Biochemist: The target is a ubiquitin 3 binding protein But2 C-terminal domain-containing protein from Sordariales, and the binder is an antibody Fv.

Target sequence: MHLNTIPTLLLAALTTAPLTTAIPLNTRQPSSSNPTCTHIQPTPSPPRLDLINRPDLSTITTQTLTFNLPSSSSTGPCTLRAHFPPHWEVYDSRVEAGGAPLVVNVFDVDGSGSGGSGGSGALVGSVQFADADADANAAAERDRIVTVGSLACRESMSFRFELASDSIGEVGFVQGYDAGLGVEGGLEVVFGESC

Starting Fv: VH: EVQLVESGGGLVQPGGSLKLSCAASGFTFSDYGMNWVRQAPGKGLEWVARIRDKGYNYDTYYADSVKDRFTISRDDSKNTAYLQMNNLKTEDTAVYYCARKLLGPFGGSDYWGQGTLVTVSS VL: QTVVTQEPSLTVSPGGTVTLTCGSSTGAVAARQAANWVQQKPGQAPRGLIGSTDDRLSGTPARFSGSLLGGKAALTLSGVQPEDEAEYYCLLIHRFIWVFGGGTKLTVL

Folding the sequences together gives this model.
């Protein structure tokens, strides 16, 4: 029991922690002319990620995103992550005031294993999309990457997102191109060099 | 069926006060946030105030035009939302609607009441 | 101080197609502004039609669709009916602040 009490968060930290602390802002704005890192958007691209976990209101939602990779993508690994350019807002409304940002569990729908409350699938990672800093406006002026996890590339990869059962509240953000900001953001799968 | 019934409107002089009520039925009122929206005669809709459900500590938000003069509140045991309006001005003359807030960060309001008329005039 | 701009009036024949638009003074309207559309028929209370840019709310006929178009939110009515004659308000949401447009009066002739 003790050795297994943190495996989800620890696995997410082991797969994502170096990227959140070690990656400087080095013009990570998407570029159509960067052949060393390939960025894949979900297909279809929903306008937003929008998750609710309010069991007191009998309202618990999940959302599945599918990524279709080019046939030349057999080189691994594929990394699922969120890219939040400057001024990209992440809505995080917590029932427990003053607590940590809500935790989202992400499952590979095609993976073997027991999923969370939302069914089957293998856990890829657990992440907080919102910034823990109370001065989010200052942090929002920076490009931010939230890494969910890495796995073998497949031609079709589907991931189910749900709030962790003890994360009571709502999480959301815009997915895809934001014409007001002139950039793309939200969830992506990346592979190749310099990712 | 979902119903929202506003009351408490009337004629009041500038500088006066008035308290509106919004009685809800046909749904579990305590599960929803609520909005007040007003419509001046012959004009469009203007958002006034919002109150969240108990799970979000009844947090409140106001349009700049009414901040510090209006107070939104609710009593879940009575299935009623309220709008206390103080220091009323002639530009506050409008039909006041209450509306149910959709859950989620991107949702607006789905069901609206029939409204109550507030007239601020000397 | 955001201003939300809509066409003041539009006219469409029964069975026709019309698109209403919703712009913002702060720049292009994107999914993050979470456009909502509200219908108000003459002499009646408003009702919600579309939430979150493109989500049809309960009771909204399928002929109504929401989208983003050319840096604006858009409400498209296909196969317009006489009972669709109404005023249509766009609502843009930013961080808890709600701003309505001036409304579009749709006349069905």
């Amino acid at each position: 029991m003790h050795l297994n009490t943190i495996p989800t968060l620890l696995l997410a930290a082991l797969t994502t922690a170096p990227l959140t602390t070690a990656i400087p802002l080095n013009t990570r704005q998407p570029s159509s002319s960067n052949p060393t890192c390939t960025h894949i958007q979900p297909t279809p691209s929903p306008p937003r990620l929008d998750l609710i976990n309010r069991p007191d209101l009998s309202t618990i939602t999940t959302q599945t995103l599918t990524f279709n990779l080019p046939s030349s993508s057999s080189t691994g690994p594929c990394t699922l992550r969120a890219h939040f350019p400057p001024h990209w807002e992440v809505y995080d409304s917590r029932v427990e005031a003053g607590g940590a940002p809500l935790v989202v569990n992400v499952f590979d729908v095609d993976g073997s294993g027991s999923g969370g409350s939302g069914g089957s699938g293998a856990l890829v990672g657990s992440v907080q999309f919102a910034d823990a800093d109370a001065d989010a406006n200052a942090a929002a002026e920076r490009d931010r990457i939230v890494t969910v996890g890495s796995l073998a590339c497949r031609e079709s990869m589907s991931f189910r997102f749900e709030l962790a059962s003890d994360s009571i509240g709502e999480v959301g953000f815009v997915q895809g191109y934001d014409a007001g900001l002139g950039v793309e953001g939200g969830l992506e799968v990346v592979f190749g060099e310099s990712c | 069926e979902v119903q929202l019934v506003e009351s408490g409107g009337g004629l009041v002089q500038p500088g006066g006060s008035l308290k509106l009520s919004c009685a809800a039925s046909g749904f579990t009122f305590s599960d929803y946030g609520m909005n007040w929206v007003r419509q001046a005669p012959g004009k469009g809709l203007e958002w006034v105030a919002r109150i969240r459900d108990k799970g979000y500590n009844y947090d409140t938000y106001y349009a700049d035009s009414v901040k510090d003069r209006f107070t939104i509140s609710r009593d879940d045991s009575k299935n009623t939302a309220y709008l206390q309006m103080n220091n009323l001005k002639t530009e506050d003359t409008a039909v006041y609607y209450c509306a149910r807030k959709l859950l989620g960060p991107f949702g607006g309001s789905d069901y609206w009441g029939q409204g109550t008329l507030v007239t601020v005039s000397s | 101080q955001t201003v939300v701009t809509q066409e003041p009036s539009l006219t469409v024949s029964p069975g026709g197609t019309v698109t209403l638009t919703c712009g913002s003074s702060t720049g292009a309207v994107a999914a993050r502004q979470a456009a909502n559309w509200v219908q108000q028929k003459p002499g009646q209370a408003p009702r919600g039609l579309i939430g979150s840019t493109d989500d049809r709310l309960s009771g909204t006929p399928a002929r109504f669709s929401g989208s983003l178009l050319g840096g604006k939110a858009a409400l498209t009515l296909s196969g317009v009916q006489p009972e669709d004659e109404a005023e249509y308000y766009c609502l843009l949401i930013h961080r808890f602040i709600w701003v309505f447009g001036g409304g579009t009066k749709l006349t069905v002739l």

Where does the antibody sit?

Structural biologist: Across strands carrying target R48, D50, R54, Y91 and E170, and loops carrying L57, E89 and D178. Numbering is sequential along each chain; antibody residues are marked heavy or light, and the rest are the target's. Every structure is predicted, and every effect reflects a model's rating of the interface, not a measurement.

Biochemist: Each candidate is compared with the parent, the best design so far. How does heavy L103Y + light A30R fare?

Structural biologist: It ranks far lower. In the parent, heavy L103 in CDR-H3 rests against target I52, L57, T59 and E170, and light A30 in CDR-L1 touches D178. The model cannot place the candidate reliably, so its contacts offer no explanation.

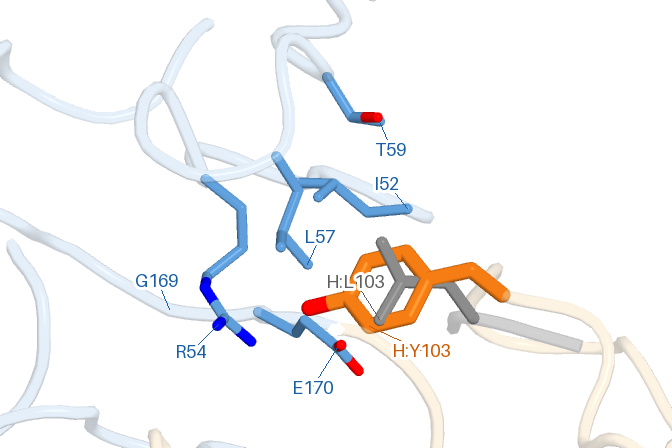
Heavy L103Y laid onto the parent's pose near target I52, L57, T59 and E170, with the old side chain gray, the new one orange and target residues blue. In every panel, a dashed line is a polar contact in that particular model; a bond that most other predictions lack is treated as absent in the text.

Biochemist: What about heavy G104K, next door?

Structural biologist: The ranking hardly moves. Glycine grazes target I52 and E170, and lysine only I52. As the pose shifts, heavy L103 loses most of its packing while heavy P105 gains I52 and heavy F106 gains Y91, perhaps an even trade.

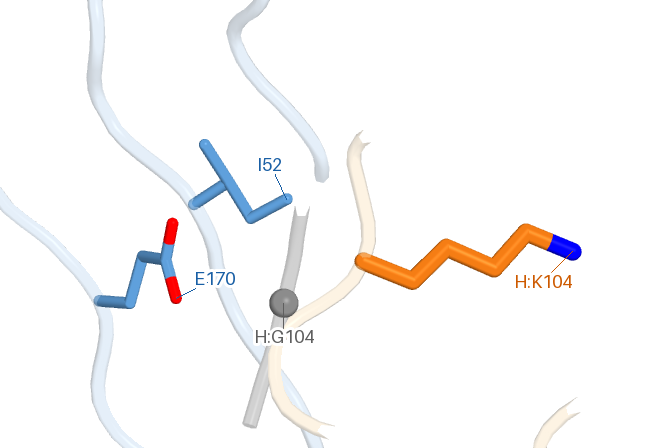
Heavy G104K beside target I52 and E170.

Biochemist: And heavy Y56F + light R32N, in CDR-H2 and CDR-L1?

Structural biologist: That pair is computed to be about neutral. Without its hydroxyl, heavy F56 loses the hydrogen bond to target E170; it also leaves R54 but still lies against S93, R94, V95 and E170. Light N32 keeps V174 and gives up the salt bridge to D178. Neither polar link seems essential in this parent.

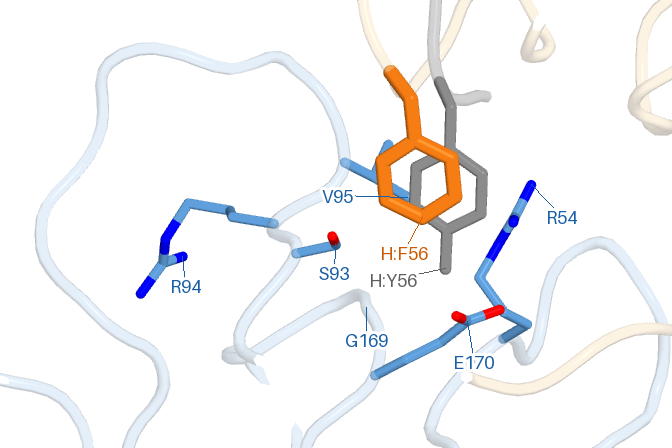
Heavy Y56F with target R54, S93, R94, V95 and E170.

Biochemist: What does heavy P105F + light A30S do?

Structural biologist: It ranks far higher and becomes the parent. Where proline touches target D50 and Y91, heavy F105 spreads over Y91, D92, S93, E170, V171 and G172, and its backbone hydrogen-bonds to E170. Light S30 adds a hydrogen bond to D178. Replacing proline frees a backbone NH, which may suit these strands, but the two mutations share the credit.

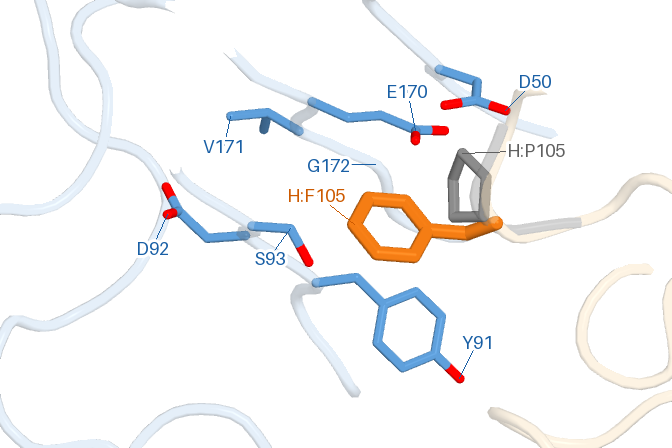
Heavy P105F among target D50, Y91, S93, E170 and V171.

Biochemist: From that parent, how does heavy F105L + light A31R compare?

Structural biologist: It is computed to be strongly unfavorable. Heavy L105 keeps the backbone bond but covers less of the strands. Light A31 sits against target P47 and V174; arginine there loses V174 and brings its positive charge close to R48, so repulsion may contribute.

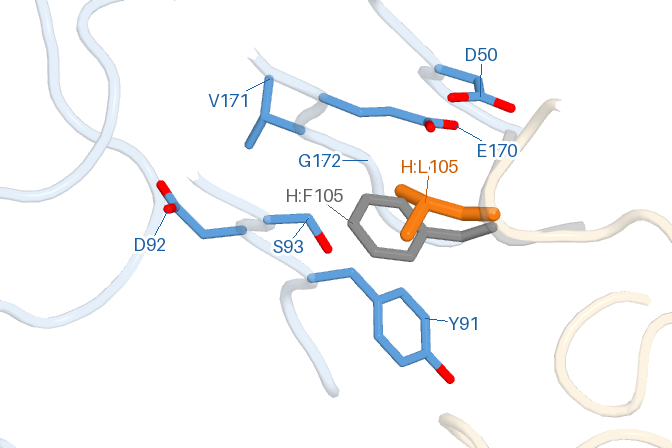
Heavy F105L with target Y91, D92, S93, E170 and V171.

Biochemist: And heavy F105V alone?

Structural biologist: It ranks about level, so phenylalanine stays. Valine's packing shrinks to target Y91, yet the backbone bond to E170 survives, and heavy L103 regains E170. I infer that the aromatic ring is dispensable, which casts suspicion on light A31R in the previous candidate.

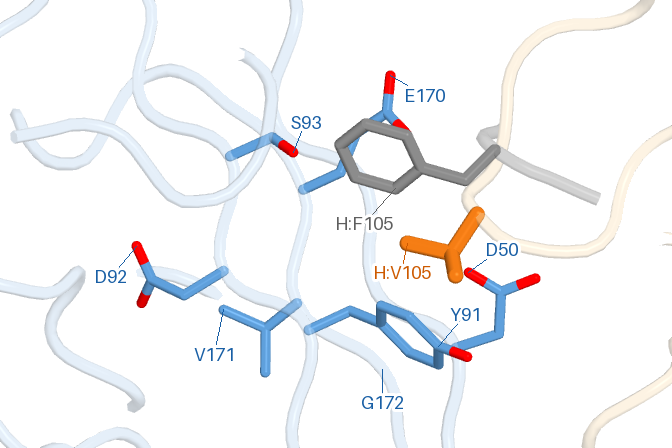
Heavy F105V near target Y91, S93 and E170.

Biochemist: What happens with light Q33G, in CDR-L1?

Structural biologist: It ranks higher and is carried forward. Glutamine has no lasting contact with the target, and glycine merely brushes V174. The pose adjusts: light A31 moves from P47 to D178, while light S30 lets go of D178. Glycine may let the loop settle differently, though the contacts alone don't explain the gain.

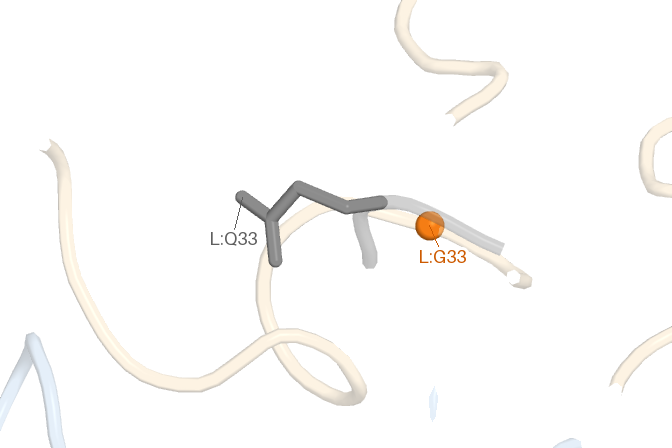
Light Q33G, with no target residue near enough to draw.

Biochemist: How about heavy G104V + light T26D?

Structural biologist: That candidate ranks far lower. In this parent, the backbone of heavy G104 hydrogen-bonds to target E170; valine leans on I52 instead. Heavy R52 also loses its salt bridge to E170, and heavy Y56 slips off R54 and V95. Light position 26 stays clear of the target either way. Since lysine is tolerated in the earlier parent, valine's branching may be the trouble, but it isn't tested alone.

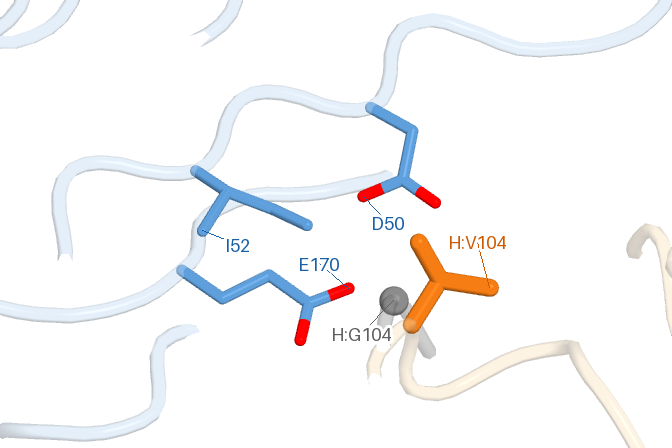
Heavy G104V with target D50, I52 and E170.

Biochemist: And light V29S + light H94Y, in CDR-L1 and CDR-L3?

Structural biologist: The pair is computed to be favorable and joins the parent. Light S29 comes just within reach of target D178, A179 and G180, where valine makes no steady contact. Light H94 skims E89 and Y91, and tyrosine only Y91. The benefit may be indirect: in the shifted pose, target R48 gains packing from light S52 and a salt bridge from light D54.

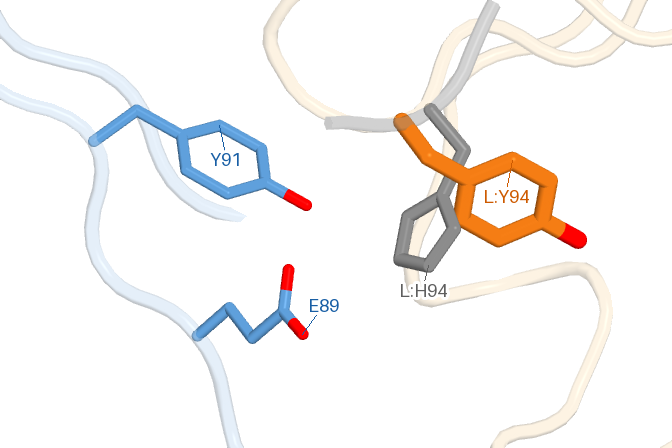
Light H94Y beside target E89 and Y91.

Biochemist: Where does heavy D53V + light A31L land?

Structural biologist: It ranks far below the parent. Valine cannot keep the salt bridge from heavy D53, in CDR-H2, to target R54, and light L31 loses alanine's contact with D178. The heavy G104 backbone bond to E170 goes too. A new bridge from light R95 to E89 apparently doesn't compensate.

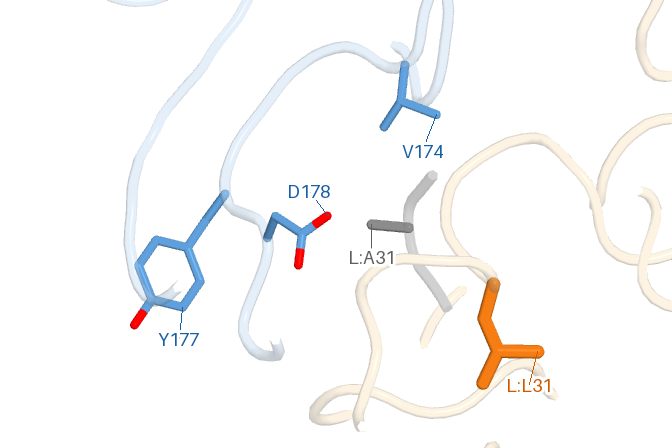
Light A31L with target V174, Y177 and D178.

Biochemist: What about heavy L103R?

Structural biologist: The ranking is essentially unchanged, and leucine stays. Arginine leaves target I52 but still lies along L57 and T59, adding a hydrogen bond to T59, while heavy Y56 loses its bond to E170. Arginine's long hydrocarbon stem probably stands in for leucine.

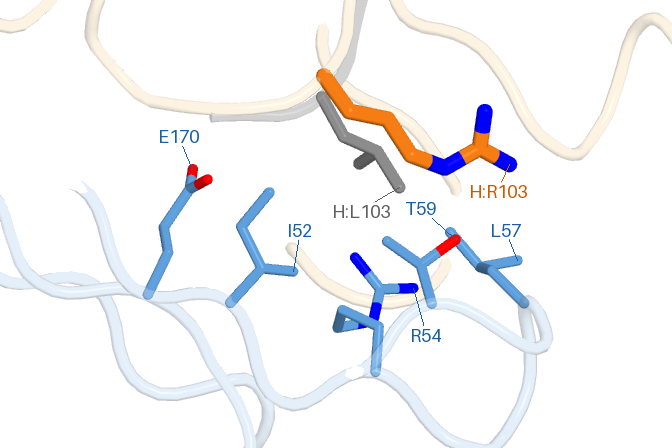
Heavy L103R near target I52, L57 and T59.

Biochemist: How does heavy F105K + light D54F come out?

Structural biologist: It is computed to be highly unfavorable. Heavy K105 keeps target Y91 and forms a salt bridge with E96, but gives up the ring's other packing. In CDR-L2, light F54 still touches P47 but cannot pair with R48. Heavy R52 also loses S93 and E170. Either mutation could be responsible.

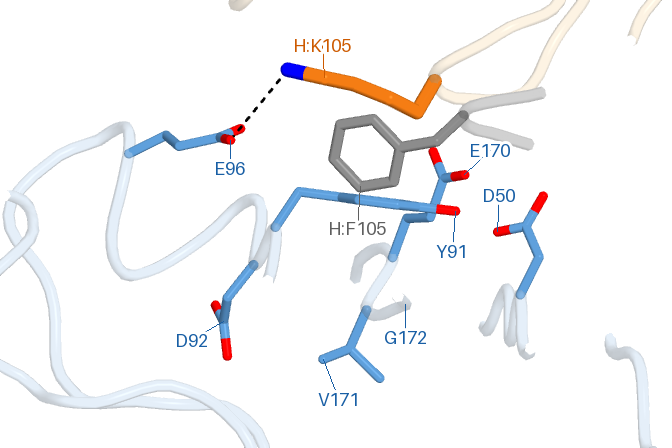
Heavy F105K with target D50, Y91, E96 and E170.

Biochemist: And heavy D31V + light A31K?

Structural biologist: Together they rank far lower. Heavy position 31, in CDR-H1, touches target L57 with either side chain. Light K31 trades alanine's packing against D178 for glancing contact with it and Y91, and heavy F106 loses its backbone bond to D50 as the pose moves. Lysine may be too long for that spot, though its effect isn't isolated.

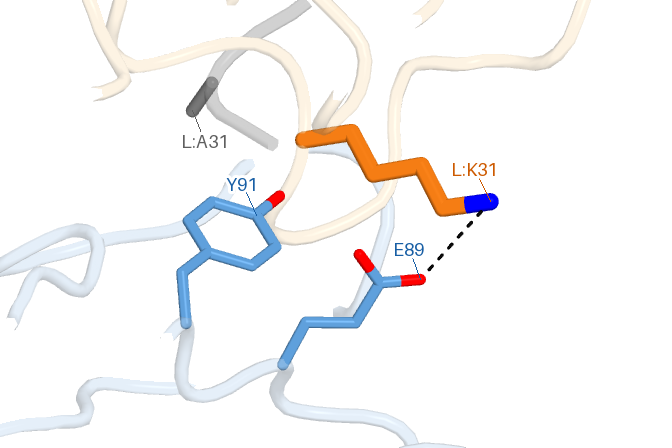
Light A31K near target E89 and Y91, with the parent laid onto the candidate's pose.

Biochemist: What does heavy Y56W do?

Structural biologist: It ranks much lower. Tryptophan keeps most of tyrosine's packing but loses target R54 and the hydrogen bond to E170. The earlier phenylalanine candidate loses those too without penalty, so bulk is the likelier cause. The pose shifts, breaking the heavy R52 bridge to E170 and the backbone bonds from heavy F105 and heavy F106 to D50.

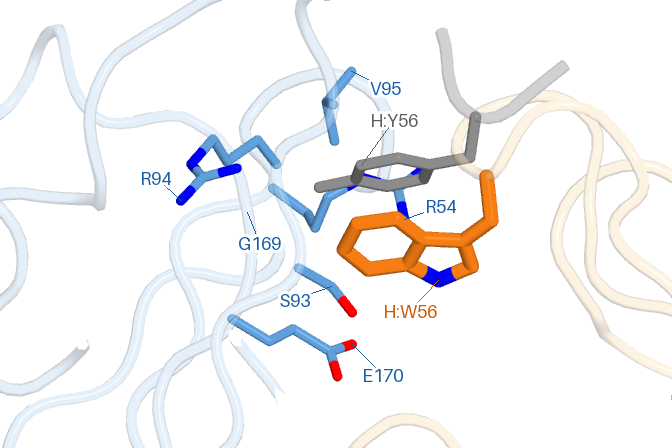
Heavy Y56W among target R54, S93, R94, V95 and E170.

Biochemist: How about light R95M, in CDR-L3?

Structural biologist: It roughly ties with the parent and isn't kept. Methionine retains arginine's contact with target Y91, adds a backbone hydrogen bond to it and reaches E89. Heavy R52 loses its bridge to E170, which may cancel those gains.

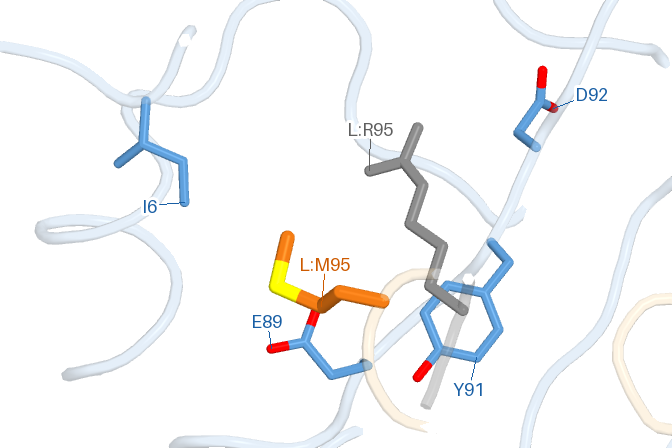
Light R95M with target E89, Y91 and D92.

Biochemist: And heavy G55I + heavy F105D?

Structural biologist: That is computed to be very unfavorable. Heavy I55, in CDR-H2, presses against target R54 and V95, which glycine hardly reaches, while heavy Y56 loses packing with R54 and E170. Heavy D105 hydrogen-bonds to S93 but abandons Y91 and puts its negative charge beside E170. Crowding and repulsion are both plausible.

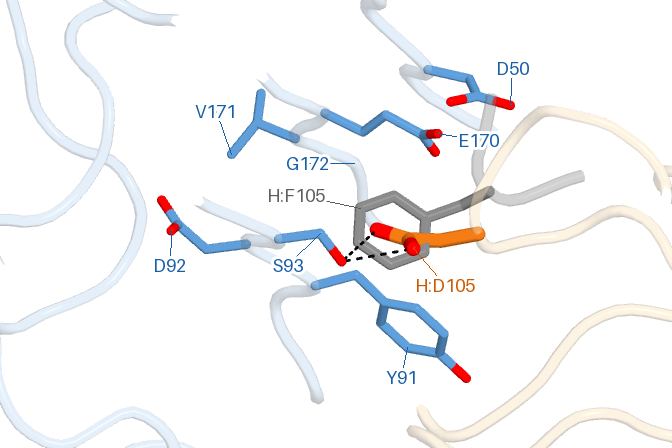
Heavy F105D near target D50, Y91, S93 and E170.

Biochemist: What about light S29V + light R32W?

Structural biologist: It ranks lower. Restoring valine removes serine's faint contacts with the target's D178 loop. Tryptophan forfeits the salt bridge that light R32 now makes with E89, and only brushes L10 and V174. Heavy positions 104 to 106 also lose backbone bonds to E170 and D50, suggesting that changes in CDR-L1 can unseat CDR-H3.

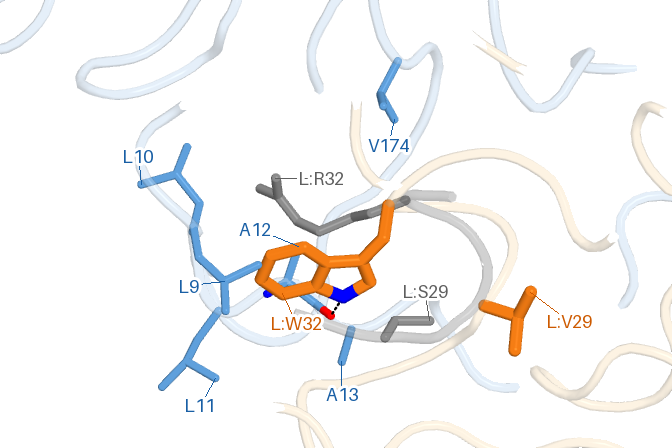
Light S29V + light R32W near target L10 and V174, with the parent laid onto the candidate's pose.

Biochemist: Which design is best overall?

Structural biologist: The one carrying heavy P105F + light V29S + light A30S + light Q33G + light H94Y. It ranks far higher than the start, and its interface is predicted with confidence.

Final Fv: VH: EVQLVESGGGLVQPGGSLKLSCAASGFTFSDYGMNWVRQAPGKGLEWVARIRDKGYNYDTYYADSVKDRFTISRDDSKNTAYLQMNNLKTEDTAVYYCARKLLGFFGGSDYWGQGTLVTVSS VL: QTVVTQEPSLTVSPGGTVTLTCGSSTGASSARGAANWVQQKPGQAPRGLIGSTDDRLSGTPARFSGSLLGGKAALTLSGVQPEDEAEYYCLLIYRFIWVFGGGTKLTVL

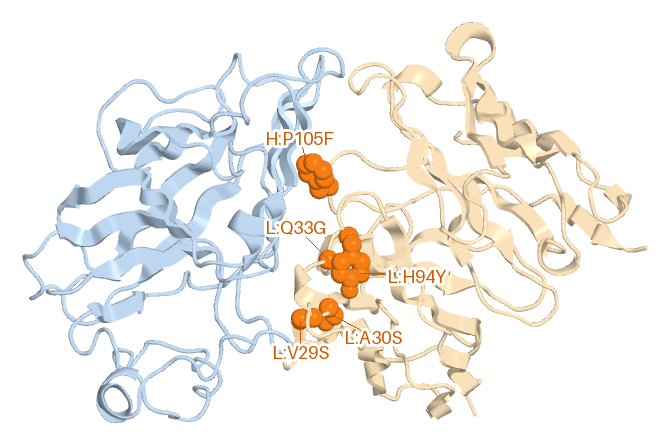
The whole final complex, with the target pale blue, the binder pale orange and side chains that differ from the start as orange spheres.

Biochemist: So what does this target want from a binder?

Structural biologist: The predictions favor a CDR-H3 that lies against the strands, with backbone hydrogen bonds to target D50 and E170. Heavy position 105 suits a hydrophobic residue against Y91, with phenylalanine and valine about equal, and heavy position 103 takes leucine or arginine along L57 and T59. Heavy F106 covers the patch around G172 and F173, though no alternative is tested.

Around that center, the favored design matches charges: heavy R52 with target E170, heavy D53 with R54, light R32 with E89, and light D54 and light D55 with R48. Heavy position 56 suits a ring of tyrosine's size. CDR-L1 does well with small residues, notably light G33 and light A31.

The clearest thing to avoid is tryptophan at heavy position 56. On the weaker evidence of paired mutations, the predictions also disfavor large side chains at light position 31, charge at heavy position 105, valine at heavy position 104, and removing the aspartates that face target R48 and R54.